# Designing a nanobody against a Cognatishimia thioredoxin family protein

The target was a thioredoxin family protein from Cognatishimia, and the sequence used may represent just one domain of it. The site combined a helical face, a neighbouring stretch of strand and the tail of the chain. The binder was a nanobody (VHH) of 119 residues.

Target sequence: MNRRDFMLLTAAVSTVPALGYASVDYTKGLIEKHLAAGDTVYVDFKTDWCSTCRAMARRLDVLREENPAYDKHIVFIDVDFDRWGGSSLTKKWNVPSRSTHIVLKGDQELGRVYAKSSARAIGGLLDIALEAATATS

Starting binder: QVQLVESGGGLVQAGGTLKLSCAASGSISSIFLMAWYRQAPGKQRELVASIFNIGLILYADSVKGRFTISKDNAENTLYLRMNSLKPEDTAVYYCKALYLTPYDATTYWGQGTQVTVSS

This is the structural model for those sequences.
């Protein structure tokens, strides 16, 4: 499917809901670049085969769609744990497993959720990220 | 369950000072984050200031330099000292406590206290 076929097939899906689904796939240095720029980063450590990871990502997408302020102020990055598990990234932030969401700003972790997909858990972490992204020390 | 009770609101002239308190029913030393939010009529609730148990303090741009958040772990009380008050600070102010672990999150809100700043 080429780009024009993608637009026809996904035009009804991608034009509005893209606000709730826009995430960038991690490449070496990407998180560090955003943190140096002063951005608040929400990181999803996941794999494609992980049902818990998918449930957490679905909850995150629902919450992002319900509150557009999250996408306006927070940078969302997906990390493929099959590729990056055991790397300097996951060692630096002490992420031993997929099914982990973390919020980062500057050189600090502001919170995390492991293996829970409830609106309460994911929403609490998103709210921390929003506070950090819209307020300053 | 944690109960939060705000007090110290009232009517004040522009340029004035108020100190809000939020008394918690239990220890606040281990609470992940406490915060003040406010909601003006017809507006969405917005963050004013937050304090993390790790010591990080954040302020909304609209209050930075005028408001000070602090807590007293011995008295289990969160404070907001508000100086140089403006009519646009008029709102109901809410205390928030967030318990967050990797496995669960629970948010508690107070009932709010009204702050009215007259011109």
């Amino acid at each position: 499917m080429n780009r024009r076929d993608f637009m026809l097939l996904t035009a009804a899906v991608s034009t509005v809901p893209a606000l709730g689904y826009a995430s960038v796939d991690y490449t070496k240095g990407l998180i560090e670049k955003h943190l140096a720029a002063g951005d608040t980063v929400y990181v999803d450590f996941k794999t494609d085969w992980c049902s818990t990871c998918r449930a957490m990502a679905r909850r995150l997408d629902v919450l992002r769609e319900e509150n557009p302020a999250y996408d306006k102020h927070i940078v969302f990055i997906d990390v493929d744990f099959d590729r990056w598990g055991g790397s300097s990234l996951t060692k630096k932030w002490n992420v031993p497993s997929r099914s982990t969401h973390i919020v980062l700003k500057g050189d600090q972790e502001l919170g995390r959720v492991y293996a829970k997909s409830s609106a309460r858990a994911i929403g609490g972490l998103l709210d921390i990220a929003l506070e950090a992204a819209t307020a300053t020390s | 369950q944690v109960q939060l009770v705000e007090s110290g609101g009232g009517l004040v002239q522009a340029g004035g000072t108020l100190k809000l308190s939020c008394a918690a029913s239990g220890s606040i030393s281990s609470i992940f984050l406490m915060a003040w939010y406010r909601q003006a009529p017809g507006k969405q609730r917005e963050l004013v200031a937050s304090i993390f148990n790790i010591g990080l303090i954040l302020y909304a741009d609209s209050v930075k330099g005028r408001f000070t958040i602090s807590k007293d772990n011995a008295e289990n009380t969160l404070y907001l000292r508000m100086n140089s008050l403006k009519p646009e600070d008029t709102a109901v102010y809410y205390c928030k406590a967030l318990y967050l672990t990797p496995y669960d999150a629970t948010t508690y809100w107070g009932q709010g206290t009204q702050v009215t700043v007259s011109s």

Residues are numbered sequentially along each chain, without an antibody numbering scheme. Every structure and binding effect described here was computed, not measured.

On the target, the helical face included R120, G124, L125, I128, E131 and A132. The strand region included L110, R112 and Y114, followed by K116 in a loop, and the tail ran from A135 to S137. Each candidate was made from the running best, initially the starting binder, and compared with it.

## Candidate 1: T101->A

When T101->A was applied to the binder, predicted binding went down sharply. T101, in CDR3, had only grazed target R112, yet the alanine variant could not be placed reliably on the target. So faint a contact did not explain the loss, although threonine may have helped shape the loop.

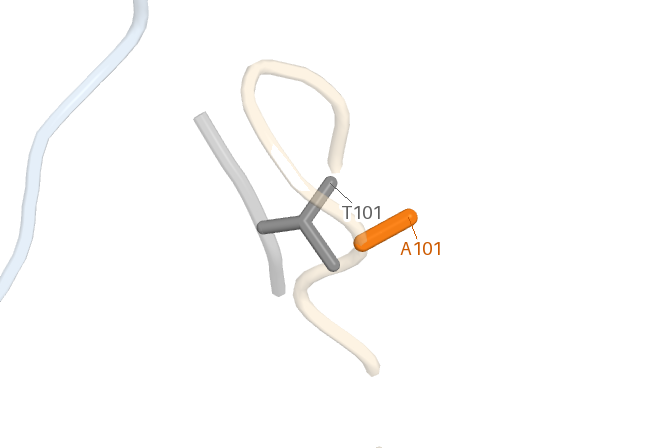
T101->A, with the old side chain gray and the new one orange; target residues, blue in these close-ups, are too distant to appear here. Each close-up shows one of several predicted models, with close polar atoms joined by dashes; the text follows the consensus of the predictions, so the two can differ.

## Candidate 2: L100->W and D104->Q

L100->W with D104->Q left predicted binding far below the running best. In CDR3, L100 had rested against target I128, and D104 had formed a salt bridge with target R120. Tryptophan added bulk and glutamine removed the negative charge. Either could have been responsible, and no dependable model of the complex emerged.

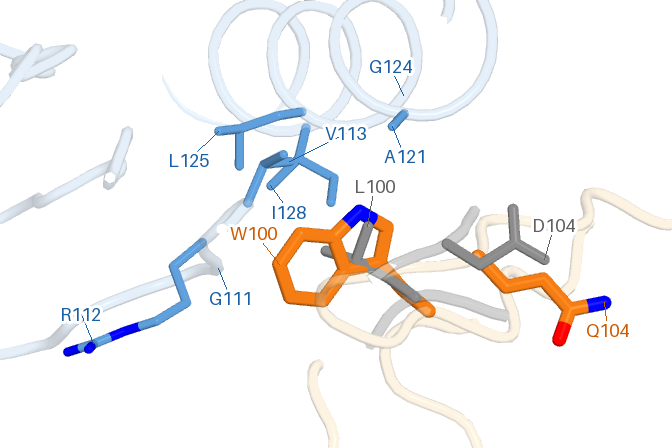
L100->W and D104->Q beside target G111, R112, V113, A121, G124, L125 and I128.

## Candidate 3: L56->K and P102->E

L56->K with P102->E was predicted to reduce affinity greatly. L56, in CDR2, had lightly brushed target Q108, L110 and S137. P102, in CDR3, had lain against target R112 and shared a backbone hydrogen bond with target Y114. Glutamate might seem a good partner for arginine, but losing the proline ring may have loosened the backbone. The binding geometry became uncertain, and the two effects could not be separated.

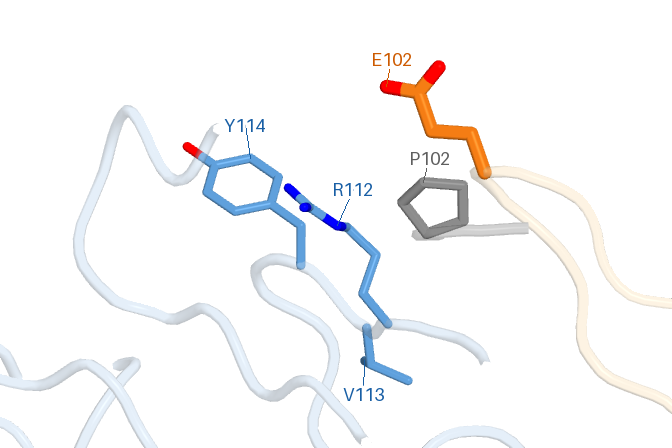
P102->E, laid onto the earlier design's pose, near target R112, V113 and Y114.

## Candidate 4: A35->Q

Once A35->Q was made, the modelled interaction was severely undermined. A35, at the end of CDR1, had no persistent contact with the target, so no lost contact accounted for the variant's uncertain placement. Glutamine may have crowded the binder side chains gathered around target E131.

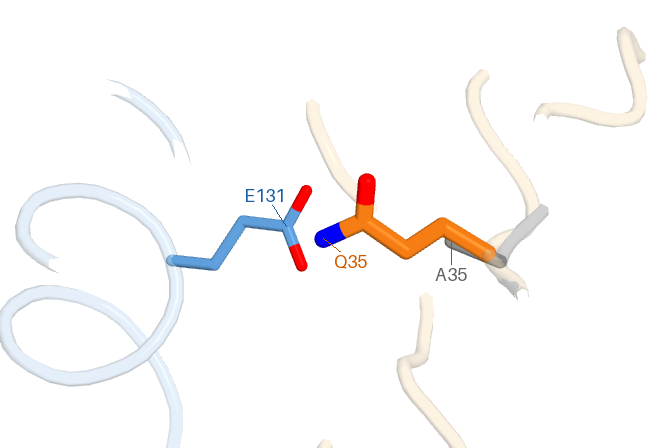
A35->Q, laid onto the earlier design's pose, near target E131.

## Candidate 5: L100->I

The model suggested that L100->I strongly hindered recognition of the target. The CDR3 contact with target I128 gave way to an unresolved binding mode. Isoleucine matches leucine in size and is similarly hydrophobic, but branches closer to the backbone. This position therefore appeared sensitive to shape.

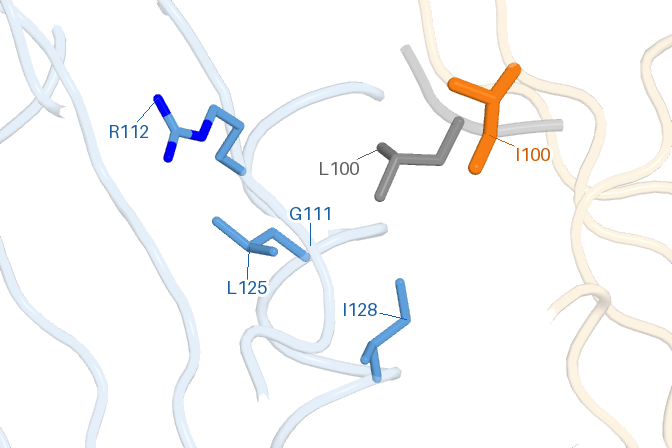
L100->I, laid onto the earlier design's pose, with target G111, R112, L125 and I128.

## Candidate 6: Y59->V and Y103->E

With Y59->V and Y103->E applied, expected binding fell steeply. Y59, in CDR2, had made a backbone hydrogen bond with target T136, while Y103, in CDR3, had leaned on target Y114 and K116. Glutamate offered a charge complementary to the lysine but gave up a broad aromatic surface. The complex could not be modelled with confidence, and neither change could be singled out.

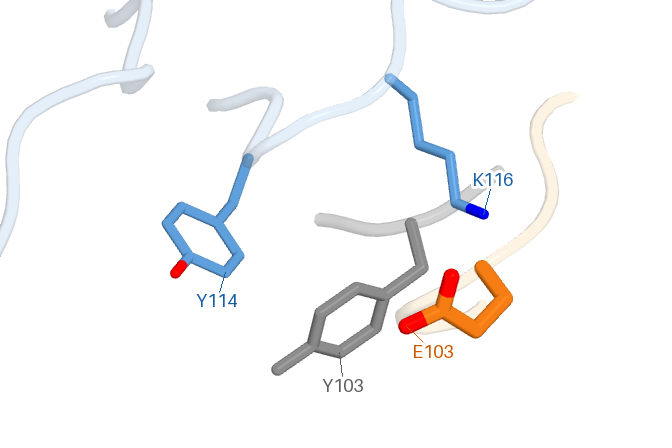
Y103->E, laid onto the earlier design's pose, beside target Y114 and K116.

## Candidate 7: F52->L

F52->L put predicted binding far below the running best. F52, in CDR2, had pressed against target I128, whereas the leucine variant found no convincing orientation. Both side chains are hydrophobic, which suggested that the reach or flat face of the ring mattered.

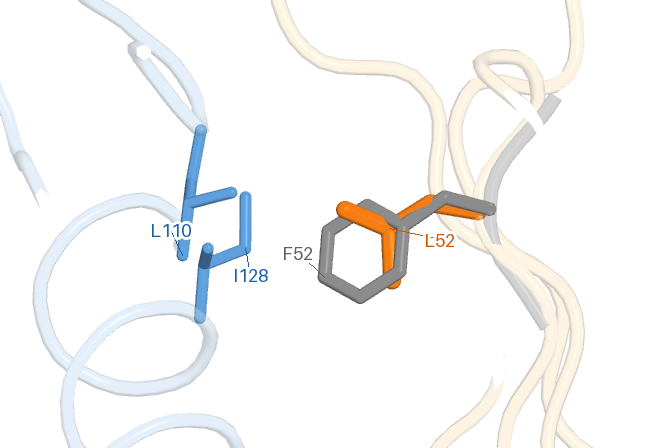
F52->L, laid onto the earlier design's pose, near target L110 and I128.

## Candidate 8: A35->G and L56->K

A35->G with L56->K was predicted to lower affinity drastically, leaving no trustworthy arrangement of the two proteins. Binder A35 had lacked steady target contacts, and binder L56 had only skimmed target Q108, L110 and S137, so the contacts explained little. Both replacements of A35 had now fared poorly, as had both candidates carrying K56, but only A35->Q had been tested alone.

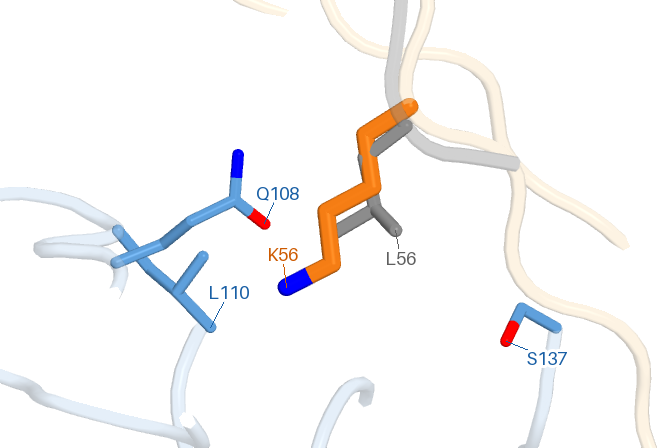
L56->K, laid onto the earlier design's pose, with target Q108, L110 and S137.

## Candidate 9: L33->V and I57->L

Once L33->V and I57->L were made, the predicted interaction was strengthened. In CDR1, L33 had sat against target E131, which the shorter valine only just reached. In CDR2, L57 kept the marginal contact that isoleucine had made with target T136 and S137. Less hydrophobic bulk beside the glutamate may have helped, but neither change could be credited alone. Both were carried forward in the new running best.

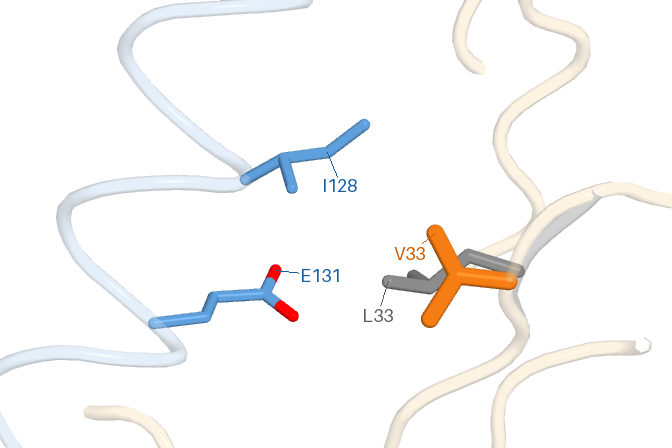
L33->V beside target I128 and E131.

## Candidate 10: Y59->V and L100->I

The model suggested that Y59->V with L100->I greatly impaired recognition. Binder Y59 had bonded to the backbone of target T136, and binder L100 had met target I128, but the variant's contacts could not be assigned reliably. L100->I alone had already been very damaging, so this said little about valine at position 59.

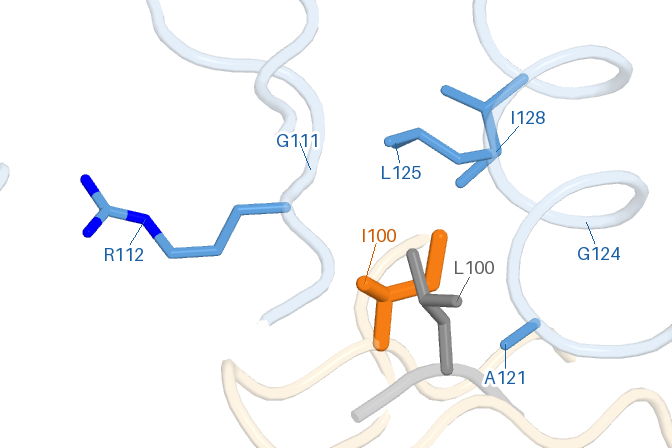
L100->I among target G111, R112, A121, G124, L125 and I128.

## Candidate 11: L100->I

When L100->I alone was applied to the running best, predicted binding dropped sharply. Leucine's contact with target I128 was again replaced by an uncertain fit. The apparent preference for leucine's shape thus persisted with V33 and L57 in the binder.

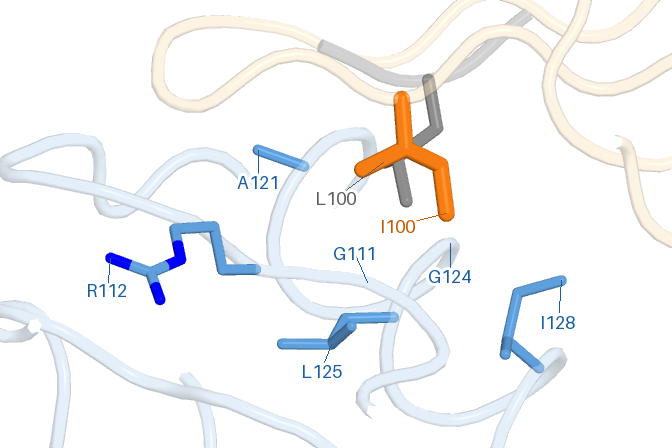
L100->I with target G111, R112, A121, G124, L125 and I128 drawn around it.

## Candidate 12: L58->Q and Y59->M

L58->Q with Y59->M left expected binding far weaker than in the running best. L58, in CDR2, had nestled against target A132, A135 and T136, beside the backbone bond from binder Y59 to target T136. Polar glutamine probably suited these small, largely nonpolar surfaces less well, though methionine may also have contributed. No reliable complex was obtained.

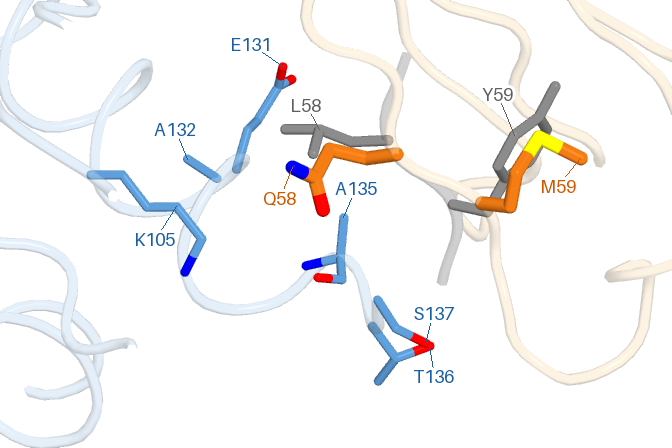
L58->Q and Y59->M near target K105, E131, A132, A135, T136 and S137.

## Candidate 13: L58->S

L58->S was predicted to reduce affinity markedly, and the binder lost its well-defined placement. This change isolated position 58. Serine is short and polar, and presumably could not replace leucine's hydrophobic cover over target A132, A135 and T136.

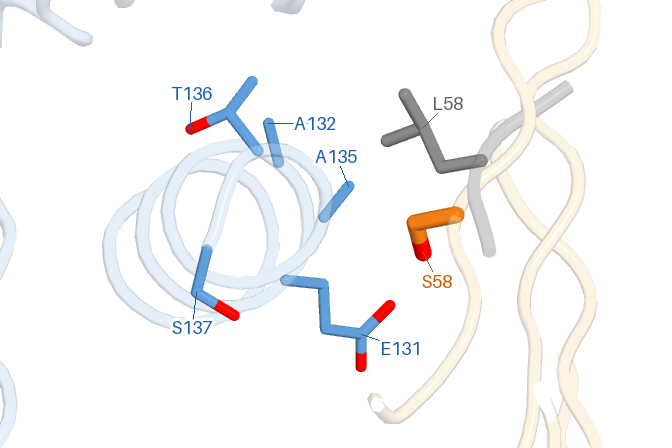
L58->S beside target E131, A132, A135, T136 and S137.

## Candidate 14: L58->E and Y59->H

Once L58->E and Y59->H were made, the computed interaction was badly undermined. Neither binder residue's earlier contact with the target's tail could be confirmed. Glutamate put a charge where leucine had covered target A132 and A135, consistent with the poor showing of the other polar replacements. Position 59 was never changed alone, so its own preference remained unknown.

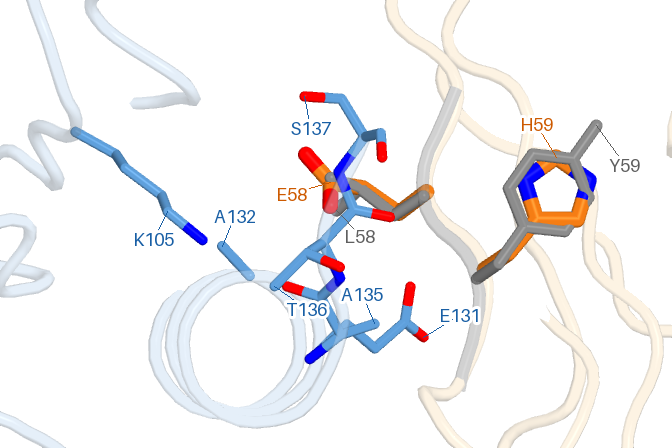
L58->E and Y59->H, laid onto the earlier design's pose, with target K105, E131, A132, A135, T136 and S137.

## Candidate 15: F32->Y

The model suggested that F32->Y enhanced recognition of the target. F32, in CDR1, had rested on target L110, G111 and I128. Tyrosine kept the contacts with L110 and I128 and added a hydrogen bond to the L110 backbone. Supplying a hydroxyl while retaining the ring plausibly explained the gain. This candidate became the running best.

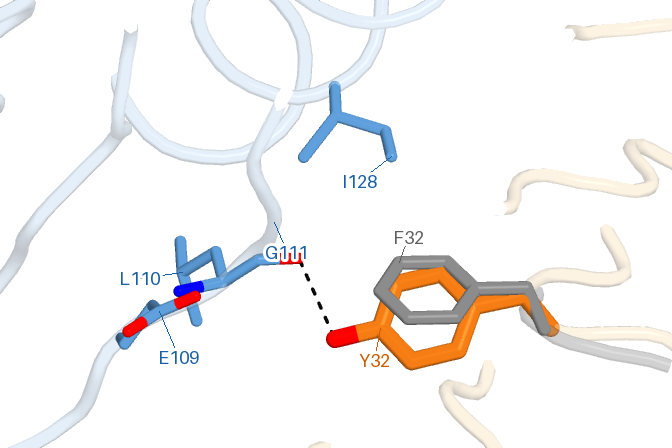
F32->Y next to target E109, L110, G111 and I128.

## Candidate 16: L98->F

With L98->F applied, predicted binding went down. In CDR3, phenylalanine kept leucine's contact with target I128 and also reached target G124. Elsewhere, binder Y32 gained contact with target G111, binder A105 met target A121, and binder P102 formed a backbone hydrogen bond to target K116.

However, binder L100 left target I128, and P102 lost both its contact with target R112 and its backbone bond with target Y114. The larger ring seemed to have shifted the loop at a net cost, and L98 was retained.

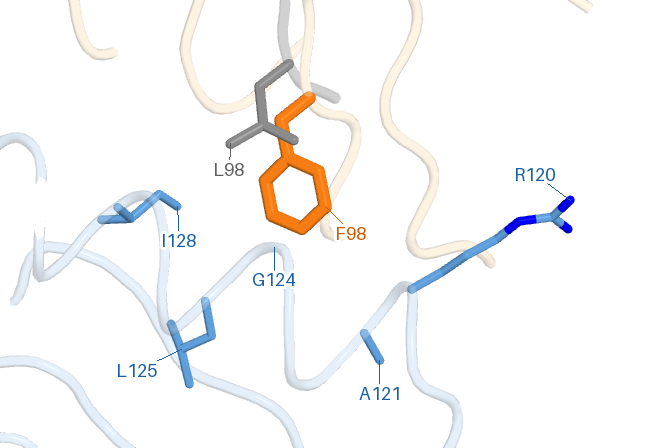
L98->F with target R120, A121, G124, L125 and I128.

## Candidate 17: V33->N

V33->N raised predicted binding above the running best. By this stage V33, in CDR1, lay against target I128, and asparagine did the same. Binder F52 gained contacts with target E131 and A132, and binder I54 met target Q108. Meanwhile, binder Y32 lost its hydrogen bond and its packing against target L110 and I128.

A compact polar residue may have suited the neighbourhood of target E131, although no hydrogen bond from N33 was seen. The gain may instead have come from the resettling of CDR2. The change was kept.

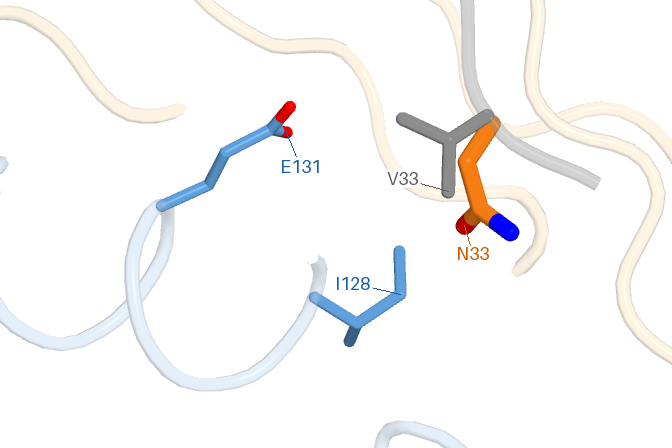
V33->N beside target I128 and E131.

## The resulting design

Candidate 17 was the best overall. It differed from the start by F32->Y, L33->N and I57->L, was predicted to bind far better, and had a confidently modelled interface.

Final binder: QVQLVESGGGLVQAGGTLKLSCAASGSISSIYNMAWYRQAPGKQRELVASIFNIGLLLYADSVKGRFTISKDNAENTLYLRMNSLKPEDTAVYYCKALYLTPYDATTYWGQGTQVTVSS

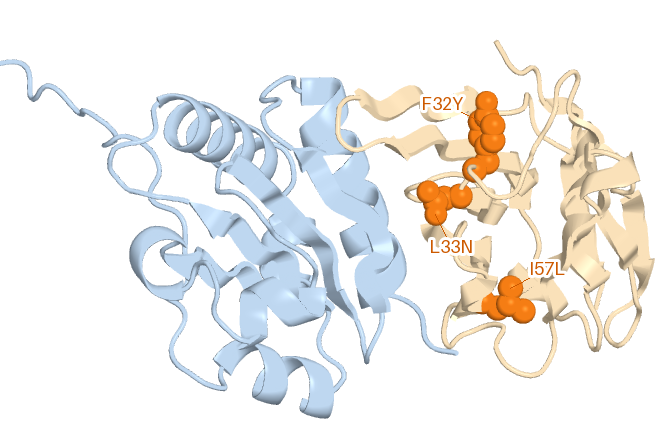
The final complex, with the target pale blue, the binder pale orange and the side chains that differ from the start as orange spheres.

## What the predictions favored

The predictions favored hydrophobic side chains of particular shapes against the target helix. Binder F52 and L98 covered target I128, binder L100 ended up against target L125, and binder L58 covered target A132 and the tail. A compact residue was favored at binder position 33, with asparagine the best tried. Tyrosine helped at position 32, although its hydrogen bond did not survive into the final model.

Polar contacts surrounded this core. Target E131 took a salt bridge from binder K96 and hydrogen bonds from binder Y37 and S50, while target R120 paired with binder D104 and bonded to A105 and T106. Binder P102 and Y59 made backbone bonds to target Y114 and T136, respectively, with binder Y103 and K64 adding contacts nearby. None of these binder residues was changed alone, so their roles were inferred mainly from the models.

The changes to avoid, by prediction, were polar residues at binder position 58, leucine at 52, phenylalanine at 98 and isoleucine at 100. Binder A35 and T101 were also best left in place, despite making little or no contact with the target.